# Side-chain changes in a minibinder against a HicB family antitoxin

The target is a HicB family antitoxin from a toxin-antitoxin system of Cyanophyceae: MTLIANYVKRYSYLVEYSTEDEAYLARCVELGIVAHGETQEEALAAIKTATKVHLQMLKEDSEPLPEPLSLQRFSGKLNLRMSPEKHREIVLRAKALGVSINYYINSRL

The starting design is a minibinder of 70 residues: RRLFRRDADYRRVNLPGAEGLRIRREPAPFAPRGWYDFDFLFRHRGREHRRRFRGRTEEEALRFLRRLLQ

Structure prediction before any mutation:
Amino acid sequence: MTLIANYVKRYSYLVEYSTEDEAYLARCVELGIVAHGETQEEALAAIKTATKVHLQMLKEDSEPLPEPLSLQRFSGKLNLRMSPEKHREIVLRAKALGVSINYYINSRL
Amino acid sequence: RRLFRRDADYRRVNLPGAEGLRIRREPAPFAPRGWYDFDFLFRHRGREHRRRFRGRTEEEALRFLRRLLQ
Repeated sequence: MTLIANYVKRYSYLVEYSTEDEAYLARCVELGIVAHGETQEEALAAIKTATKVHLQMLKEDSEPLPEPLSLQRFSGKLNLRMSPEKHREIVLRAKALGVSINYYINSRL
Repeated sequence: RRLFRRDADYRRVNLPGAEGLRIRREPAPFAPRGWYDFDFLFRHRGREHRRRFRGRTEEEALRFLRRLLQ
């Protein structure tokens, strides 16, 4: 199995019906590209083909191939920015429930 | 709220294999500066197709579509 084939296999794909576009949409998350199809299966096949072509271009251009999300490590730590008003609301609600802000945010996801 | 817009912002472009190709560029949401979404509307072998490419230039996007249709 080629390098590109391994990347295509491990990338994350989202398929959904779009009432606005009247078609199935498939998206490759790591690349941010989209393809349509008349069925879920057609859209998924189309996006995998498009993904392969895109990766071939990146390789030919000596650009890095995005690492599949499934293979990345995540610390669970992130910096979150929000409006002052939302920040106040979160503090209030966490205090009212007697929990940490981290706990409250995680429970609402 | 269409993923692929159907308004007058599309520009007609000639590309072998993509009959009636129309292309639109817009800044890619939640992507680094200089990245754009390129929407393609075209017919290929009698069927309508819609594709979106994310990249930096139209030349790059047209190269992508050309290879996709080979």

The site combines a strand edge with a helix face. The binder's third strand pairs with the target's backbone at Val34 and His36, while the binder's helix covers target Thr49, Ala50, Val53, His54 and Met57. Acidic target residues border this surface: Glu20 and Asp21 near the binder's N-terminus, Glu38 and Glu42 past the paired strand, and Glu60, Asp61 and Glu63 around the end of the target helix.

All structures and outcomes here are computed rather than measured, so read every effect on binding as a prediction. Each step makes one change to the parent sequence, meaning the best design so far, and is judged against it.

## Step 1: Arg47Glu

Arg47Glu, in the binder's third strand, underperforms the starting design in silico. The arginine forms salt bridges with target Glu38 and Glu42, whereas the glutamate finds no lasting partner, probably because these acids repel it. Binder Leu3 and Phe4 also lose their packing against the target, and the change is dropped.

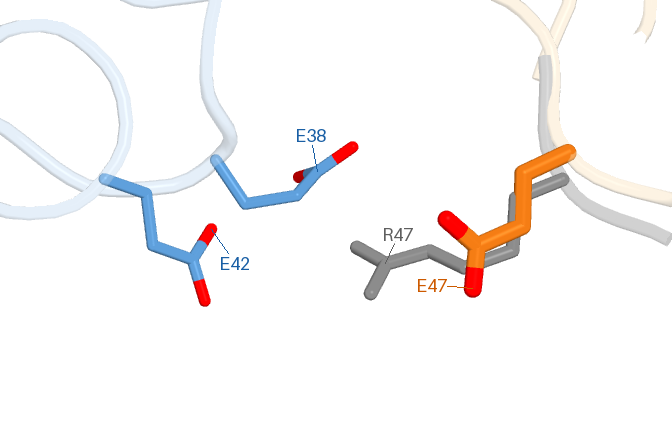
Arg47Glu beside target Glu38 and Glu42, with the old side chain in gray, the new one in orange and target residues in blue. In every panel, a dashed line is a polar contact in that particular model; the text counts only contacts that most of the models share.

## Step 2: Arg67Leu

In the binder's helix, Arg67Leu outperforms the parent sequence in silico. Arginine lies against target Met57 and pairs with target Glu60. Leucine gives up that salt bridge but touches both Val53 and Met57, while binder Arg63 picks up target Glu60. The gain plausibly comes from covering more nonpolar surface while a neighbor takes over the charge pairing. Leu67 is carried forward.

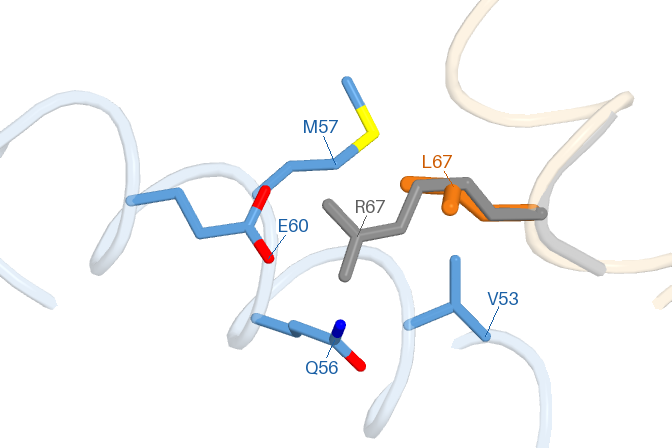
Arg67Leu with target Val53, Gln56, Met57 and Glu60.

## Step 3: Arg52Gln

The third-strand change Arg52Gln underperforms the new parent sequence in silico. Glutamine removes a close approach to the like-charged target Arg27 and keeps the backbone hydrogen bond and packing with target Val34. That looks favorable on paper, so the contacts do not explain the loss. Arg52 stays.

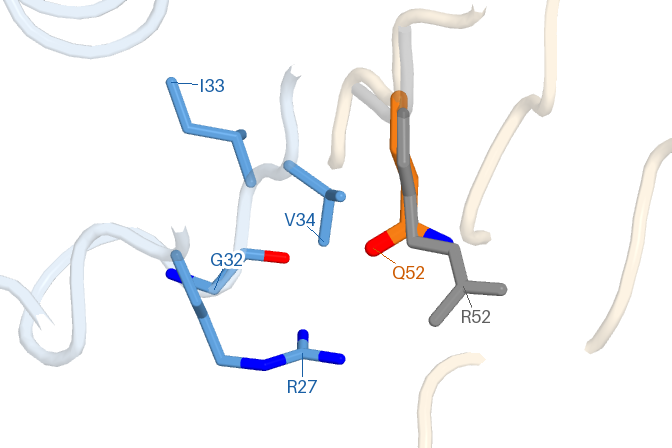
Arg52Gln near target Arg27, Gly32, Ile33 and Val34.

## Step 4: Arg56Thr

With Arg56Thr, the design underperforms in silico by a wide margin. From the loop before the binder's helix, Arg56 forms a salt bridge with target Glu63. Threonine, short and neutral, makes no consistent contact, which suggests that this position needs reach and positive charge. The change is discarded.

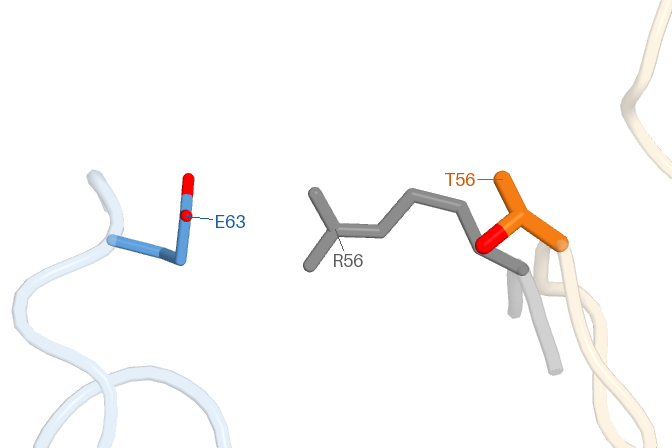
Arg56Thr and target Glu63.

## Step 5: Arg54His

Arg54His, in the third strand, heavily underperforms the parent sequence in silico and is not kept. Both side chains rest against target Gly32, and the variant even gains a salt bridge between binder Arg6 and target Glu20. Nothing in these contacts accounts for so large a drop.

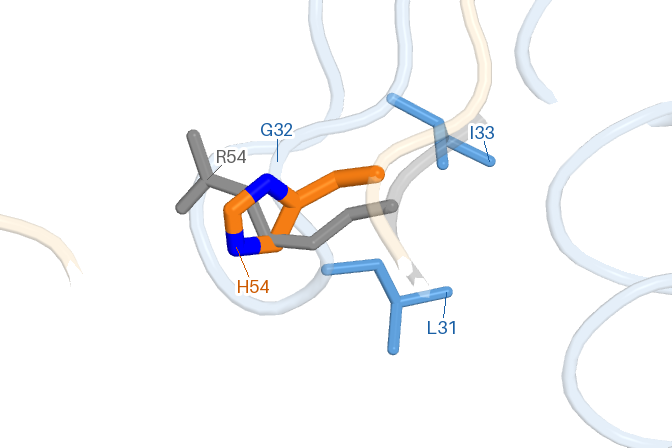
Arg54His beside target Leu31, Gly32 and Ile33.

## Step 6: Arg50Gln

On the same strand, Arg50Gln underperforms in silico. Glutamine preserves the backbone pairing and packing with target His36, but a further hydrogen bond from the binder's backbone to that histidine disappears. Losing positive charge near target Asp21 may also matter. The parent sequence keeps Arg50.

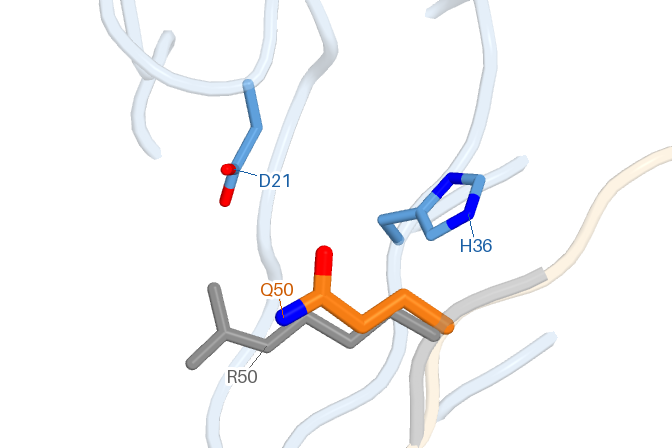
Arg50Gln with target Asp21 and His36.

## Step 7: Phe64Tyr

The helix variant Phe64Tyr underperforms the parent sequence in silico. Phenylalanine nestles among target Ala50, Val53, His54 and Met57, while tyrosine retains only Val53 and His54. The added hydroxyl needs room and is costly to bury, so it probably shifts the ring on this largely nonpolar patch. Phe64 remains.

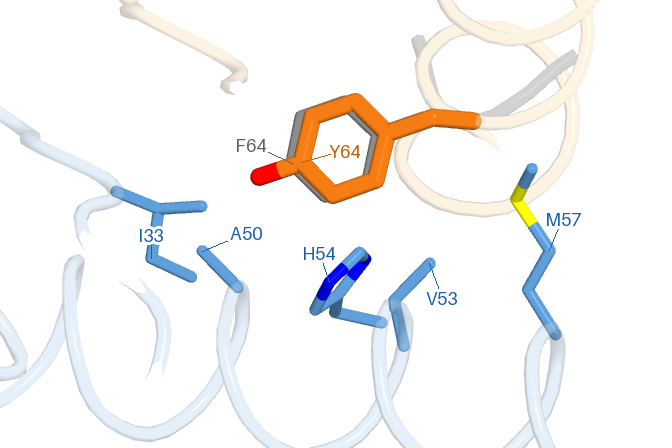
Phe64Tyr among target Ile33, Ala50, Val53, His54 and Met57.

## Step 8: Arg47Lys

Arg47Lys performs about level with the parent sequence in silico and is not adopted. The strand arginine's salt bridge with target Glu42 is lost, and lysine forms no stable contact in its place. Taken with Arg47Glu, this suggests that positive charge near the target's acids matters more than that particular bridge.

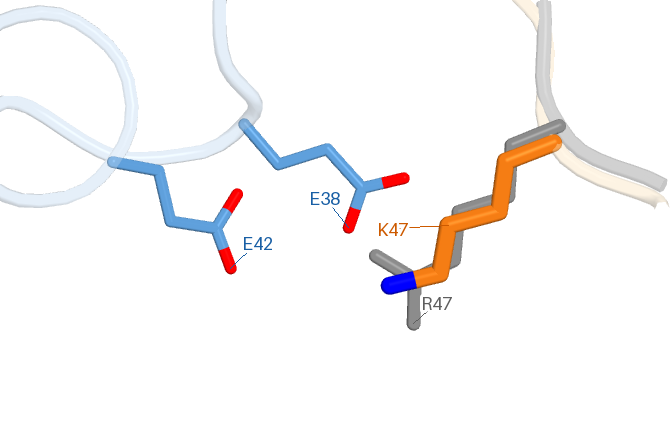
Arg47Lys near target Glu38 and Glu42.

## Step 9: Arg2Val

In the binder's N-terminal loop, Arg2Val underperforms in silico. Arginine only grazes target Asp21 in this parent sequence, and valine has no persistent contact. So small a difference explains little, although a nonpolar side chain may be a poor neighbor for the acidic target loop. The change is set aside.

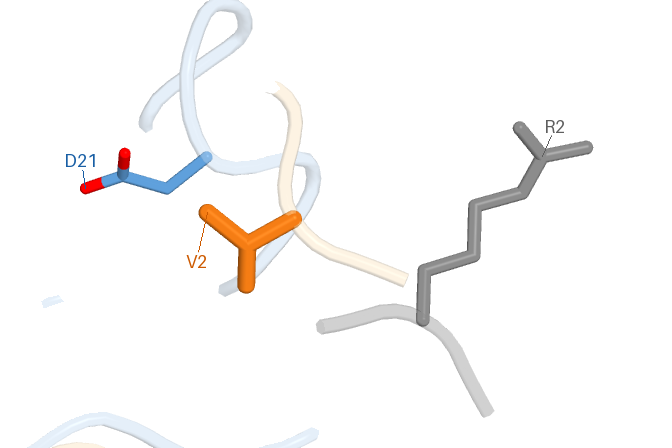
Arg2Val near target Asp21, with the old binder superimposed on the new pose.

## Step 10: Arg63Met

Arg63Met greatly underperforms the parent sequence in silico. From the binder's helix, Arg63 leans on target Met57 and forms salt bridges with target Glu60 and Asp61. The variant cannot be placed reliably on the target, so its contacts are unknown. Methionine offers length without charge, making the salt bridges the likely missing ingredient. Arg63 is retained.

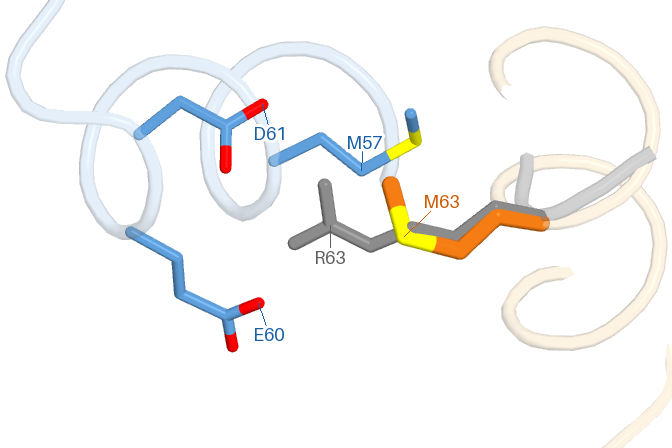
Arg63Met with target Met57, Glu60 and Asp61, the variant overlaid on the earlier design's pose.

## Step 11: His49Val

Back in the third strand, His49Val outperforms the parent sequence in silico. Histidine has no regular contact with the target, whereas valine brushes target His36, and binder Arg2 now packs against target Asp21. The direct contact seems too light to be the whole explanation. Valine's branched side chain favors strand conformations, so it may steady the segment that pairs with the target. Val49 joins Leu67 in the parent sequence.

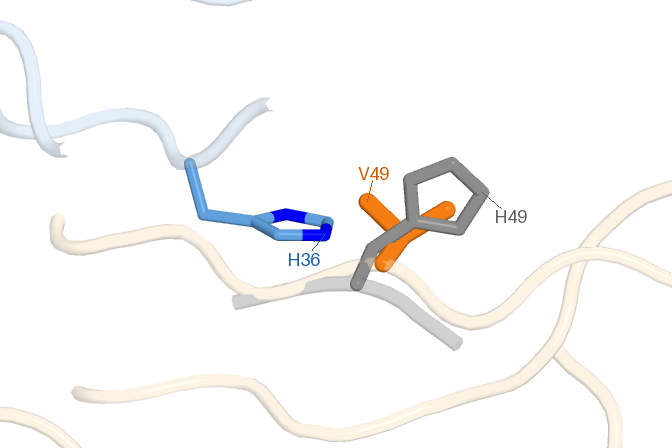
His49Val beside target His36.

## Step 12: Arg2Ser

Arg2Ser roughly matches the updated parent sequence in silico. Here arginine touches target Glu20 and Asp21 and hydrogen-bonds to the Glu20 backbone. Serine still touches Glu20 and hydrogen-bonds to Asp21 instead. A small polar residue apparently serves where valine does not, though the two are tested in different parent sequences. With no clear gain, Arg2 stays.

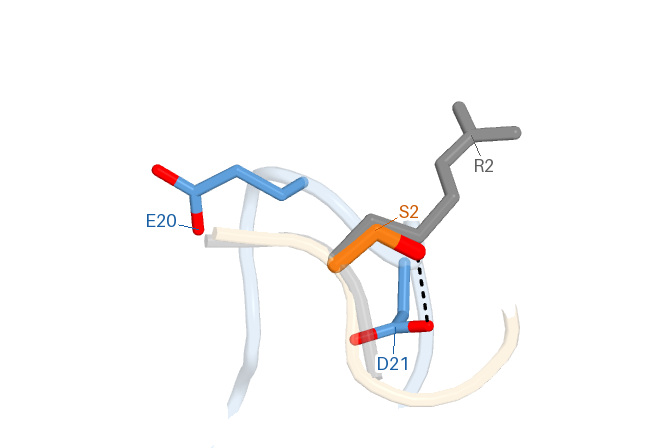
Arg2Ser with target Glu20 and Asp21.

## Step 13: Arg51Glu

The charge reversal Arg51Glu underperforms sharply in silico and is rejected. This strand position still packs against target Ala35 but loses its hydrogen bond to the backbone of target His36. Binder Arg50 also loses its backbone pairing with His36, and binder Arg47 its bridge to target Glu42. Glutamate's side chain cannot donate a hydrogen bond as arginine's does, which may loosen the neighboring stretch of strand.

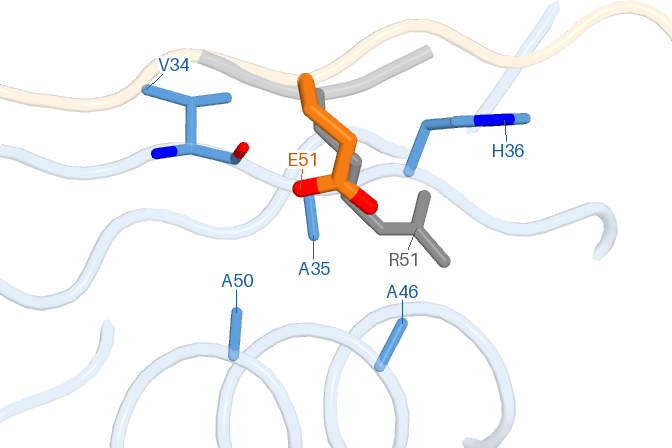
Arg51Glu with target Val34, Ala35, His36, Ala46 and Ala50.

## Step 14: Arg50Glu

One position earlier, Arg50Glu underperforms the parent sequence by a large margin in silico. Arginine now hydrogen-bonds to the backbone of target Asp21. Glutamate loses that bond and puts a negative charge beside the aspartate, although backbone pairing with target His36 survives. Binder Arg2 and Leu3 also lose some packing. Repulsion would explain why glutamate costs more than neutral glutamine does in step 6. Arg50 is kept.

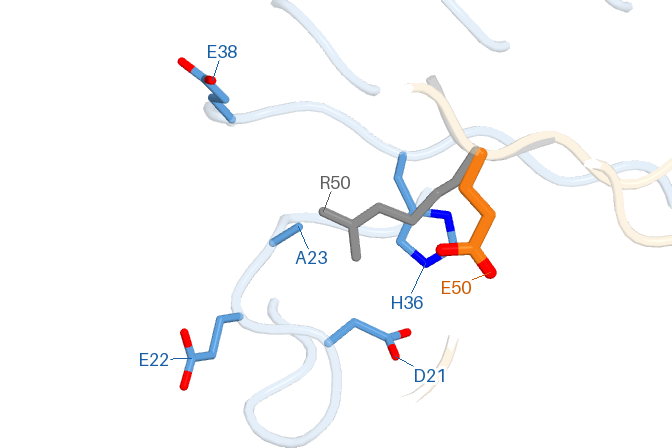
Arg50Glu near target Asp21, Glu22, Ala23, His36 and Glu38.

## Step 15: Arg52Asp

A design carrying Arg52Asp strongly underperforms in silico. Aspartate removes the like-charge pairing with target Arg27, keeps the strand contacts with target Val34, and adds packing against target Ile33 and a hydrogen bond to the Val34 backbone. Elsewhere, binder Arg47 and Arg50 gain salt bridges, while binder Arg2 and Leu3 lose contacts with the loop holding target Glu20 and Asp21. These mixed shifts give no clear cause. Arg52 stays, having fared better than either replacement despite its positive neighbor.

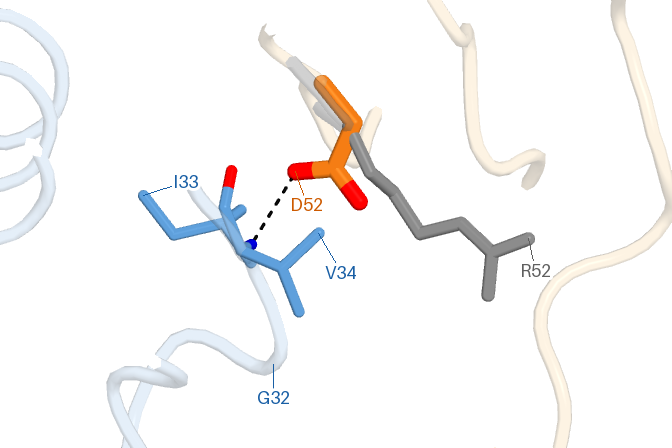
Arg52Asp alongside target Gly32, Ile33 and Val34.

## Step 16: Arg54Thr

Arg54Thr underperforms the parent sequence severely in silico and is dropped. Arginine lies against target Gly32, whereas threonine only skims target Gly32 and His54. Reduced packing is unlikely to be the full story, since histidine keeps the Gly32 contact and also fares badly. Arginine's length or charge may contribute in a way the contacts do not reveal.

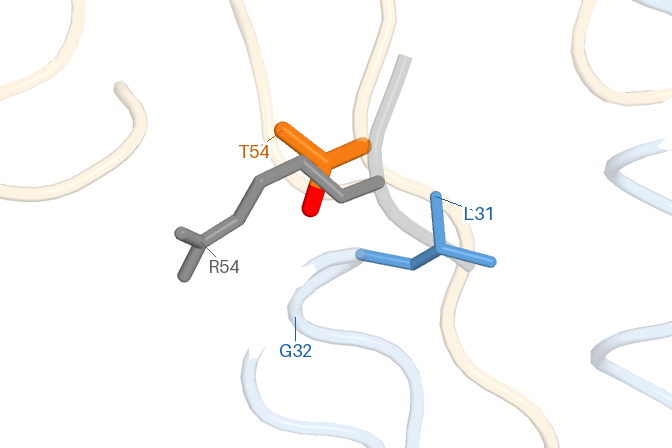
Arg54Thr beside target Leu31 and Gly32.

## Step 17: Leu67Pro

In silico, Leu67Pro underperforms by a long way. Leucine covers target Val53 and Met57, but the proline variant yields no trustworthy arrangement of the complex. Proline lacks the backbone amide hydrogen used in helical bonding, so it may distort the end of the binder's helix as well as removing leucine's packing. Leu67 remains.

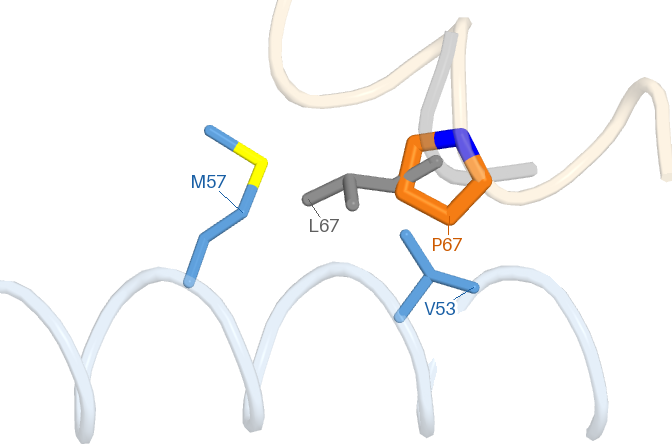
Leu67Pro with target Val53 and Met57, the variant overlaid on the earlier design's pose.

## Step 18: Arg63Leu

The helix change Arg63Leu drastically underperforms the parent sequence in silico and is discarded. Arginine touches target Met57 and pairs with target Glu60 and Asp61, while the variant's placement is too uncertain to assign contacts. Leucine and methionine give the same result, suggesting that nonpolar bulk cannot substitute for charge here.

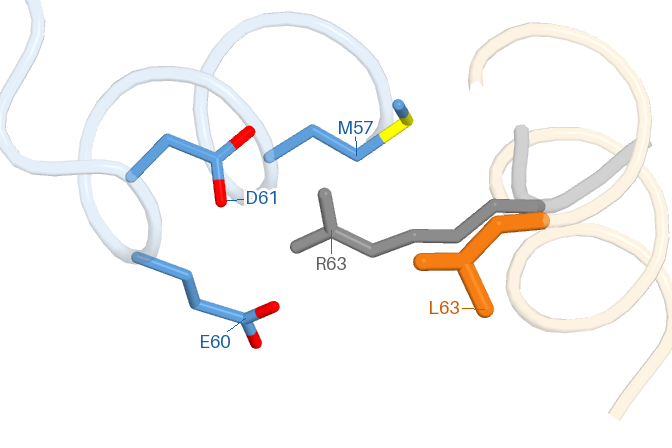
Arg63Leu with target Met57, Glu60 and Asp61, the variant superimposed on the earlier design's pose.

## The resulting design

The best design carries Arg67Leu and His49Val. It outperforms the starting design in silico, and its interface is predicted with confidence.

Its sequence is: RRLFRRDADYRRVNLPGAEGLRIRREPAPFAPRGWYDFDFLFRHRGREVRRRFRGRTEEEALRFLRLLLQ

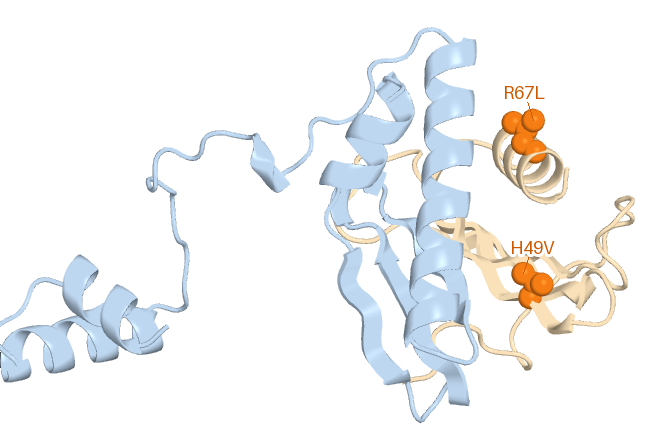
The whole final complex, with the target in pale blue, the binder in pale orange and the side chains from His49Val and Arg67Leu as orange spheres.

## What this target wants from a binder

The predictions favor a binder strand paired with target Val34 and His36, next to a helix that presents nonpolar side chains to the target surface from Thr49 to Met57. Binder Phe64, Leu67 and Leu68 supply that packing, with phenylalanine preferred to tyrosine at 64 and leucine to arginine at 67. Valine is preferred to histidine at binder position 49, possibly because it supports the strand.

Around this core, the predictions favor positive charge. Binder Arg56 faces target Glu63, binder Arg63 faces target Glu60 and Asp61, and arginine beats every replacement tried at binder positions 50, 51, 52 and 54. There is more freedom at position 47, which accepts arginine or lysine, and at position 2, which accepts arginine or serine.

On the binder, the modelled outcomes argue against acidic residues at 47, 50, 51 and 52, nonpolar replacements at 2 and 63, and proline at 67. They also caution against removing an arginine merely because its contacts look sparse or unfavorable, as those of Arg54 and Arg52 do.